The site on this STAS/SEC14 domain-containing protein from Cytophagales poses a mixed chemical problem. Aromatic and aliphatic side chains are spread over helices and loops, with charged groups among them. A binder has to cover the greasy surface while leaving those charges either water or a polar partner.

Target sequence: MIHHVNNEFGSVCLTVEYDEKSQWVFYQWKGFIRMQDIKTGYNKIIEQVAENNAVAVLADHSQIVGPWNEANDWLTNDWTPRAIEAGMFYWAINTGNDLFSNISLEMFLSENSQGKYKVQVFEQLADASKWITNRIMLDPNPKKPASIQSTTQKKLPNPSKQIEENKSQIVNENNSTKSQGKRL

Starting design, a 67-residue minibinder with two helices: MSEEERREELKRELEEAMQEYYEDLFSAIKDANDPEKKEKLDKSGRKLVKAYKEYRRDRDERERRRR

Predicted starting complex, target first:
Amino acid sequence: MIHHVNNEFGSVCLTVEYDEKSQWVFYQWKGFIRMQDIKTGYNKIIEQVAENNAVAVLADHSQIVGPWNEANDWLTNDWTPRAIEAGMFYWAINTGNDLFSNISLEMFLSENSQGKYKVQVFEQLADASKWITNRIMLDPNPKKPASIQSTTQKKLPNPSKQIEENKSQIVNENNSTKSQGKRL
Amino acid sequence: MSEEERREELKRELEEAMQEYYEDLFSAIKDANDPEKKEKLDKSGRKLVKAYKEYRRDRDERERRRR
């Protein structure tokens, strides 16, 4: 079953699904996200981890637009400990080319480098899924606190291009009226 | 200023610039026809790029020293 979260513009900003064959919770963020969306969506992710006894989370951040680092303190101090307690141990994150979203992730990971779970960042979803499949295969019930930390930073995209791409996304989001209901 | 104090200052400045850009971005989405909001977004975007470059430069220098 695929769960949806809508942003304040009425567009779907998160999908969450447990993939029973692959044994991971898969989620995808899309577009502009704010603190309320983030809390609602990440709590849904924990629910899917707990309900399915999942140890692995596959994340697709490649379609996030703009920064989301306002949530980093909450993610570090509240969400991550609860996700670990719920069973998350492997977290594979596929990124895209949005510079500010990637900066938000970089700042989050630098605060969470203490090794209580295994997280790795990828530029293609296929590589992320391959890594997490190998982790599940080698250690399907991990209890260890120490882990290899995430890959260091990817090469940064051109910052001027990112600013222009985000302005282009403004037009796309404004033109979108496909939500079930409009709000202010 | 110590290395830790400078790192925290640069991080705080980056966080502030990201938040400013984020608010300008959402403001421009809500009023996509307003050239003033687009200009404000351009300004905060350039500030954010500058803040990130300083943050990254300092972090890269600290990592070289730890070797």

All structures and effects described here are computed, so they are plausible predictions that no measurement has confirmed. Each trial mutates the parent, the best design so far. Target residues are labelled as such, and all others belong to the binder.

## Trial 1: L14R+K30R+L48R

Predicted binding is weaker with L14R+K30R+L48R. In the parent, L14 rests on target M107 and L48 on target F100, while K30 grazes target E8 and F9. The variant cannot be placed reliably, probably because charged side chains replace two hydrophobic contacts.

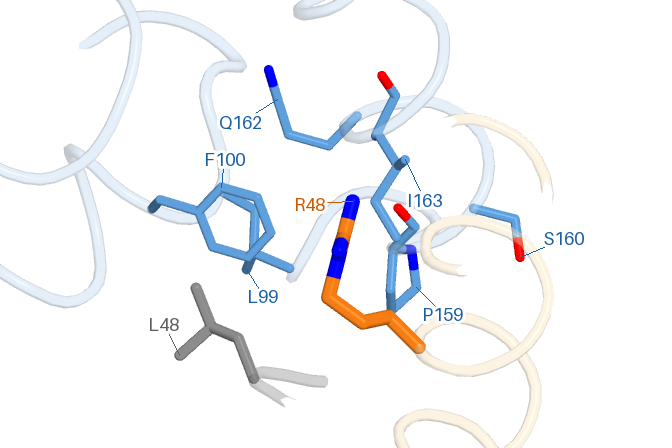
L48R is overlaid on the parent's pose near target L99, F100 and P159, with the old side chain gray, the new one orange and target residues blue. Each close-up shows one of several predicted models, with close polar atoms joined by dashes; the text goes by what most predictions agree on, which may be fewer bonds.

## Trial 2: Y55K

Y55K alone is predicted to diminish binding. Y55 only brushes target E106, M107 and S110, yet the lysine variant has no dependable pose. The ring may provide cover, or support the binder's own fold, in a way that a flexible, charged chain cannot.

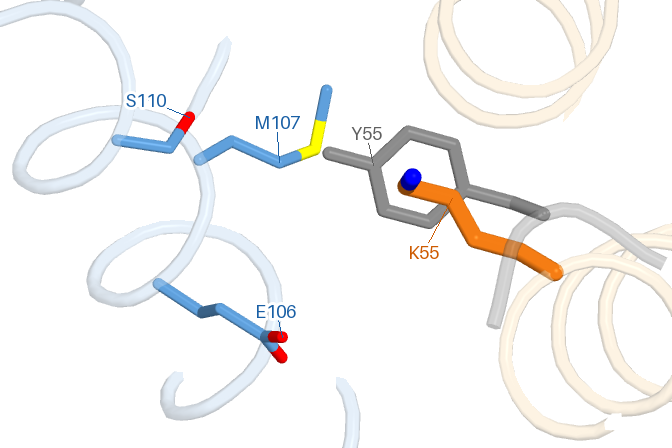
Y55K is shown beside target E106, M107 and S110.

## Trial 3: L41I+L48R

L41I+L48R is a poorer predicted binder. Both positions lie in helix 2, where L41 skims target K167 and I170 and L48 meets target F100. The new contacts are uncertain. L48R is the suspect shared with trial 1, although it is isolated in neither.

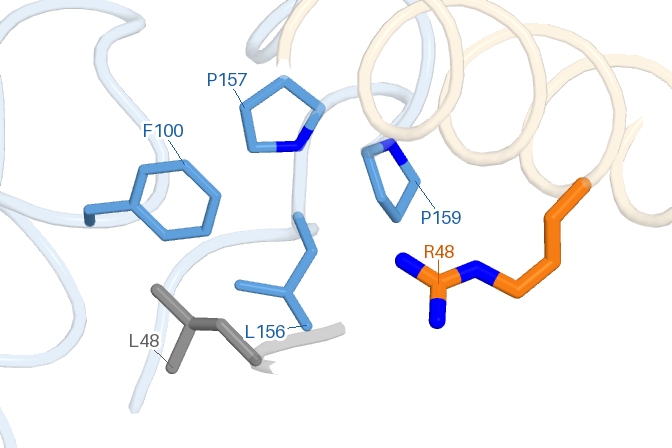
L48R is overlaid on the parent's pose near target F100, L156 and P159.

## Trial 4: M18W+A28W

The calculation disfavors M18W+A28W. M18 nestles among target P67, N69, I103 and S104, whereas A28 hardly reaches target I170. No clear binding mode emerges, and a rigid indole may simply be too large for the space that methionine fills.

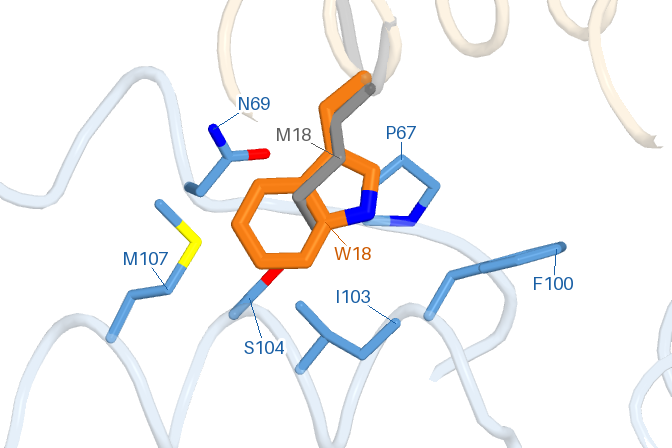
M18W is overlaid on the parent's pose among target P67, N69, I103 and S104.

## Trial 5: L14Y+E23D

With L14Y+E23D, predicted binding weakens. L14 lies against target M107, E23 has no lasting partner, and the variant's placement is unresolved. Tyrosine could crowd the contact, or aspartate, a poorer helix former than glutamate, could destabilize helix 1.

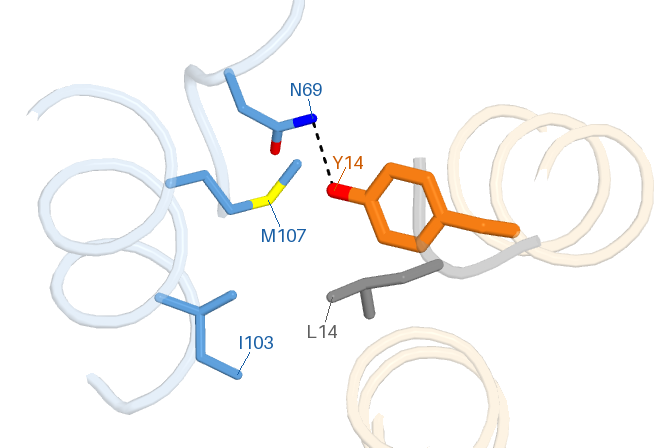
L14Y appears with target N69, I103 and M107.

## Trial 6: E15G+Y21K

E15G+Y21K is predicted to diminish binding. E15 touches target M107 but sits near the like charge of target E111. Y21 covers target P67 and F100 and hydrogen-bonds to target N166. The variant has no trustworthy pose, so any relief of repulsion is presumably outweighed by losing the ring or by glycine loosening the helix.

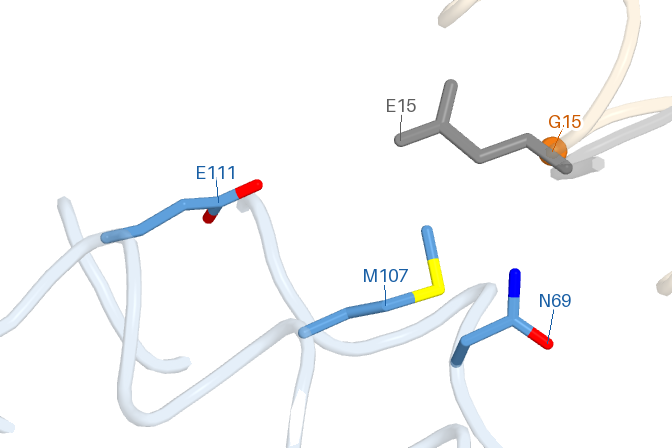
E15G is overlaid on the parent's pose near target M107 and E111.

## Trial 7: V49I+Y55F

Predicted binding is essentially unchanged by V49I+Y55F, and the parent stays. I49 keeps valine's contact with target P159 and adds target F100 and I163, while F55 only grazes target E106. Elsewhere, R56 leaves target L156 and one like-charge approach replaces another. Extra contacts need not bring a net gain.

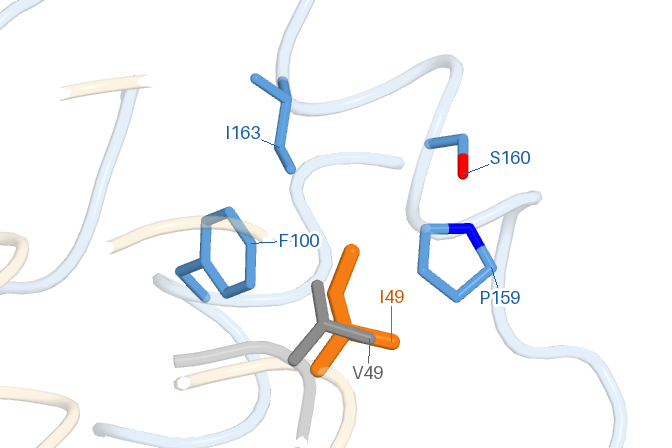
V49I is shown with target F100, P159 and I163.

## Trial 8: L14E+L41I+R59F

L14E+L41I+R59F is disfavored by the calculation. It puts a charge where L14 meets target M107, alters the peripheral L41, and removes the salt bridge from R59 to target E106. With no reliable structure for the variant, either the new charge or the lost bridge is a reasonable explanation.

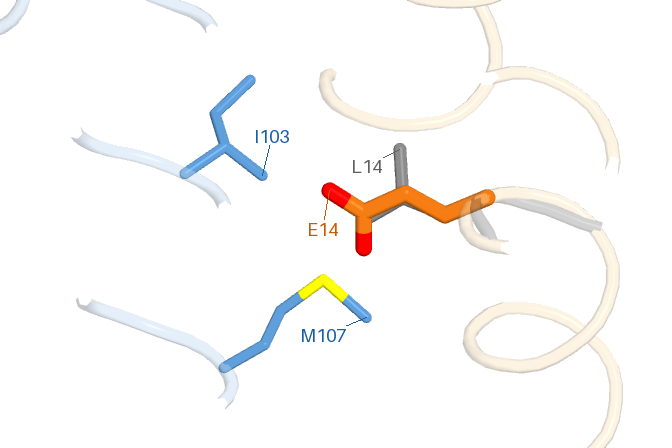
L14E is overlaid on the parent's pose beside target I103 and M107.

## Trial 9: L14P+Y21K+Y22W

L14P+Y21K+Y22W makes a poorer predicted binder. All three original residues face the target, with Y22 hydrogen-bonding to the backbone of target I33 and R34 and leaning on target P67 and E70. The new arrangement is undetermined. Proline tends to break helices, and both tyrosine hydroxyls are gone, so several causes are plausible.

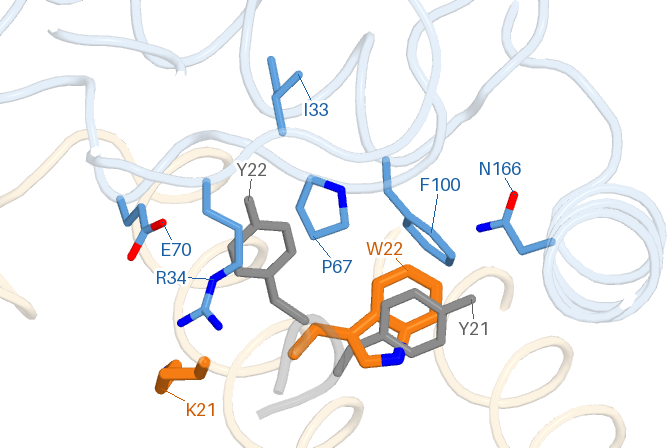
Y22W and Y21K are overlaid on the parent's pose near target I33, R34, P67, F100 and N166.

## Trial 10: L48W+Y52M

Predicted binding is weaker for L48W+Y52M. In the parent, L48 contacts target F100, and Y52 lies on target I103 and L156 while hydrogen-bonding to target E106. The variant does not dock convincingly. Methionine cannot supply that bond, and tryptophan may overfill position 48.

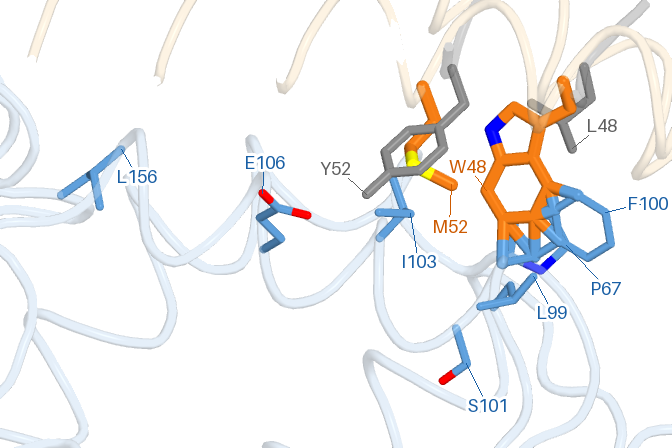
Y52M and L48W appear with target F100, I103, E106 and L156.

## Trial 11: R7Y+K30F

R7Y+K30F is predicted to boost binding greatly and becomes the parent. Position 7 has no steady target contact before or after. Where K30 only skirts target E8 and F9, F30 settles against target F9. Nearby, L25 gains target V65, and Y22 trades packing on target R34 for target F32. The new aromatic pairing is a likely contributor, though neither mutation is tested alone.

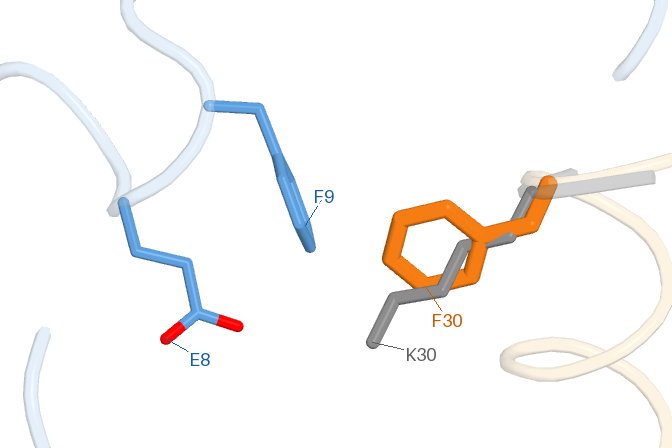
K30F is shown beside target E8 and F9.

## Trial 12: F30Y+D42W+Y52A

F30Y+D42W+Y52A is a far poorer predicted binder. It adds a hydroxyl to the ring on target F9, removes the D42 salt bridge to target K167, and strips away the Y52 ring that engages target I103 and E106. No credible pose remains, and the two losses in helix 2 may compound each other.

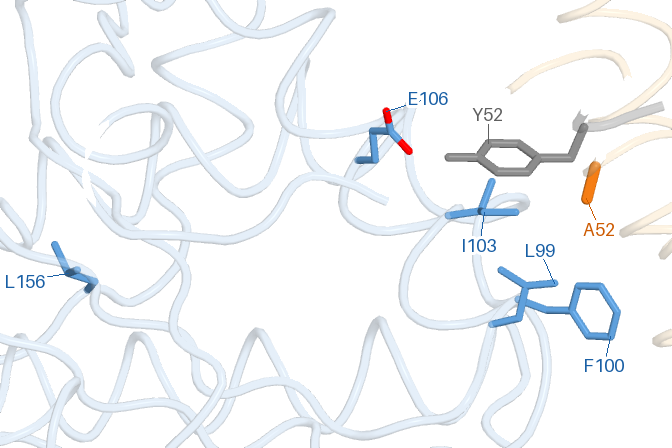
Y52A is shown among target F100, I103, E106 and L156.

## Trial 13: L25F+A32W

The calculation disfavors L25F+A32W. L25 touches target F32, V65 and I170, whereas F25 gives up target I170 for target G66 and P67. In the binder's loop, W32 finds no steady partner. Y22 gains a hydrogen bond to target E70, but M18, Y22 and F26 each lose some packing, suggesting that the larger ring disturbs its neighbors.

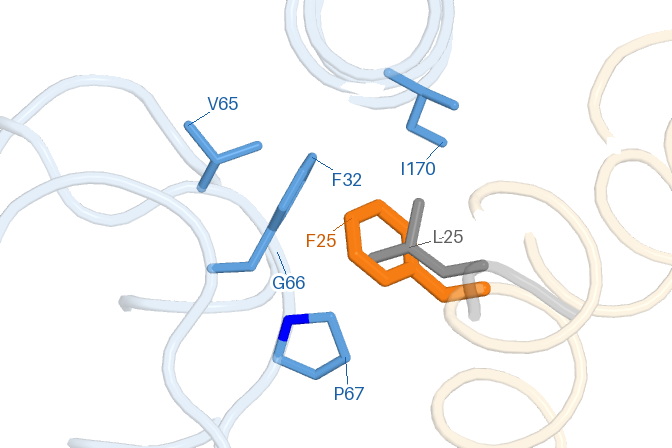
L25F appears with target F32, V65, P67 and I170.

## Trial 14: M18L+D42E

Predicted binding is stronger with M18L+D42E, and both mutations carry forward. L18 keeps target P67 and I103, drops target N69, S104 and M107, and gains target F100. E42 retains the salt bridge to target K167. The pose shifts, pairing K11 with target D73 and drawing L25 off target F32 and V65. Leucine may suit this hydrophobic patch better, but its effect cannot be separated from that of E42.

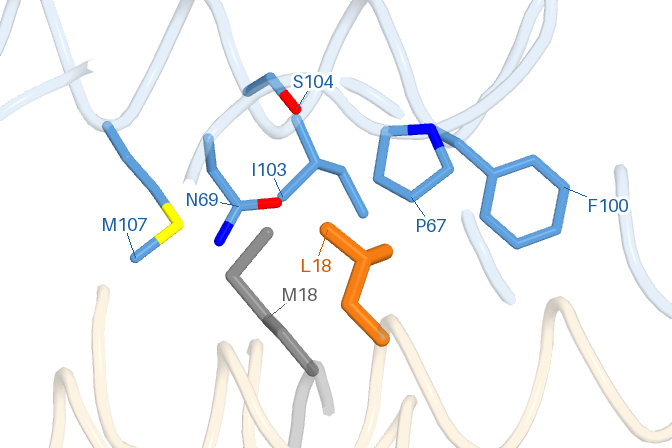
M18L is shown among target P67, N69, F100 and I103.

## Trial 15: Y55W

Y55W gives a better predicted binder and the next parent. Y55 now lies against target M107 alone, while W55 spans target E106, M107 and S110. Since lysine here is disfavored and phenylalanine, alongside V49I, is neutral, a broad aromatic face seems to suit this stretch of target helix.

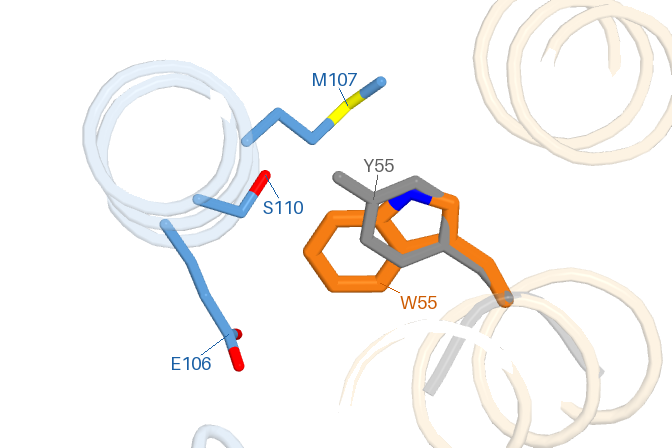
Y55W is shown beside target E106, M107 and S110.

## Trial 16: F26Y+R46E+L48V

F26Y+R46E+L48V is favored by the calculation and is kept. In the parent, F26 contacts K182 and L184 in the target's tail. The pose shifts, and Y26 lies against target F32 while hydrogen-bonding to target E8 and R34. V48 meets target F100, where L48 has only a glancing contact with target L99, and position 46 stays off the interface. The hydroxyl plausibly satisfies the charged groups around the ring, though the credit belongs to the set.

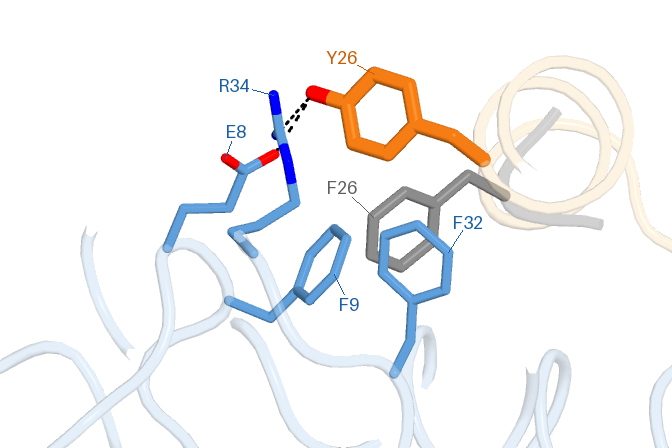
F26Y is shown near target E8, F9, F32 and R34, with the old binder overlaid on the new pose.

## Trial 17: L25I+N33L

Predicted binding is much weaker with L25I+N33L. In the parent, L25 again sits among target F32, V65 and I170, and the loop residue N33 has no regular partner. The variant cannot be positioned with confidence, so contacts do not explain the size of the drop. Beta-branched isoleucine may fit badly, or the loop may need asparagine to turn.

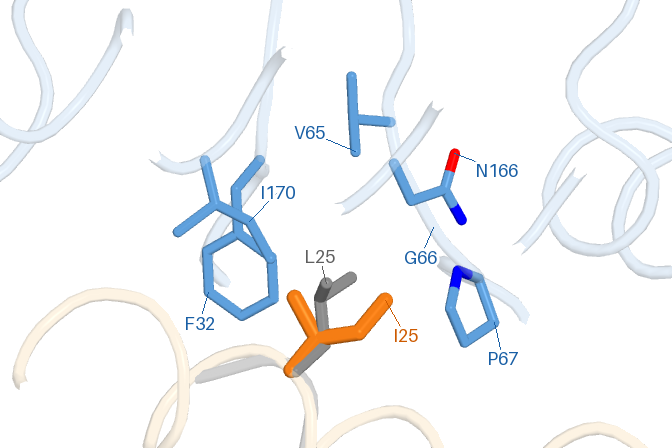
L25I is overlaid on the parent's pose near target F32, V65 and I170.

## What this target wants

The best design comes from trial 16 and carries R7Y+M18L+F26Y+K30F+D42E+R46E+L48V+Y55W. It is a far better predicted binder than the start, with a confidently modelled interface.

Final sequence: MSEEERYEELKRELEEALQEYYEDLYSAIFDANDPEKKEKLEKSGEKVVKAYKEWRRDRDERERRRR

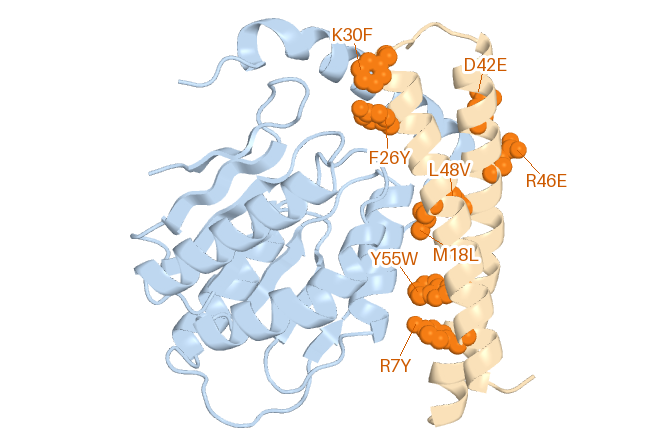
The whole final complex shows the target in pale blue and the binder in pale orange, with side chains that differ from the start as orange spheres.

The predictions favor a hydrophobic stripe along helix 1: leucines at 14, 18 and 25 against target M107, I103, F100 and F32, followed by I29 and F30 on target F9. Tyrosines at 21, 22 and 26 combine packing with hydrogen bonds to target N166, I33, R34 and E8, while Y7 and K11 engage target E111.

On helix 2, they favor a compact aliphatic residue at 48 against target F100, tyrosine at 52 and arginine at 59 bonding to target E106, and tryptophan at 55. E42 ends up near the like charge of target E164, so its value is uncertain.

The calculations argue against charges at 14, 21, 48 and 55, bulky rings at 14, 18, 25 and 48, removal of Y52, and glycine or proline within helix 1. Even a conservative swap at 25 calls for caution. Only position 55 is mutated on its own, so the other preferences are inferred from combinations.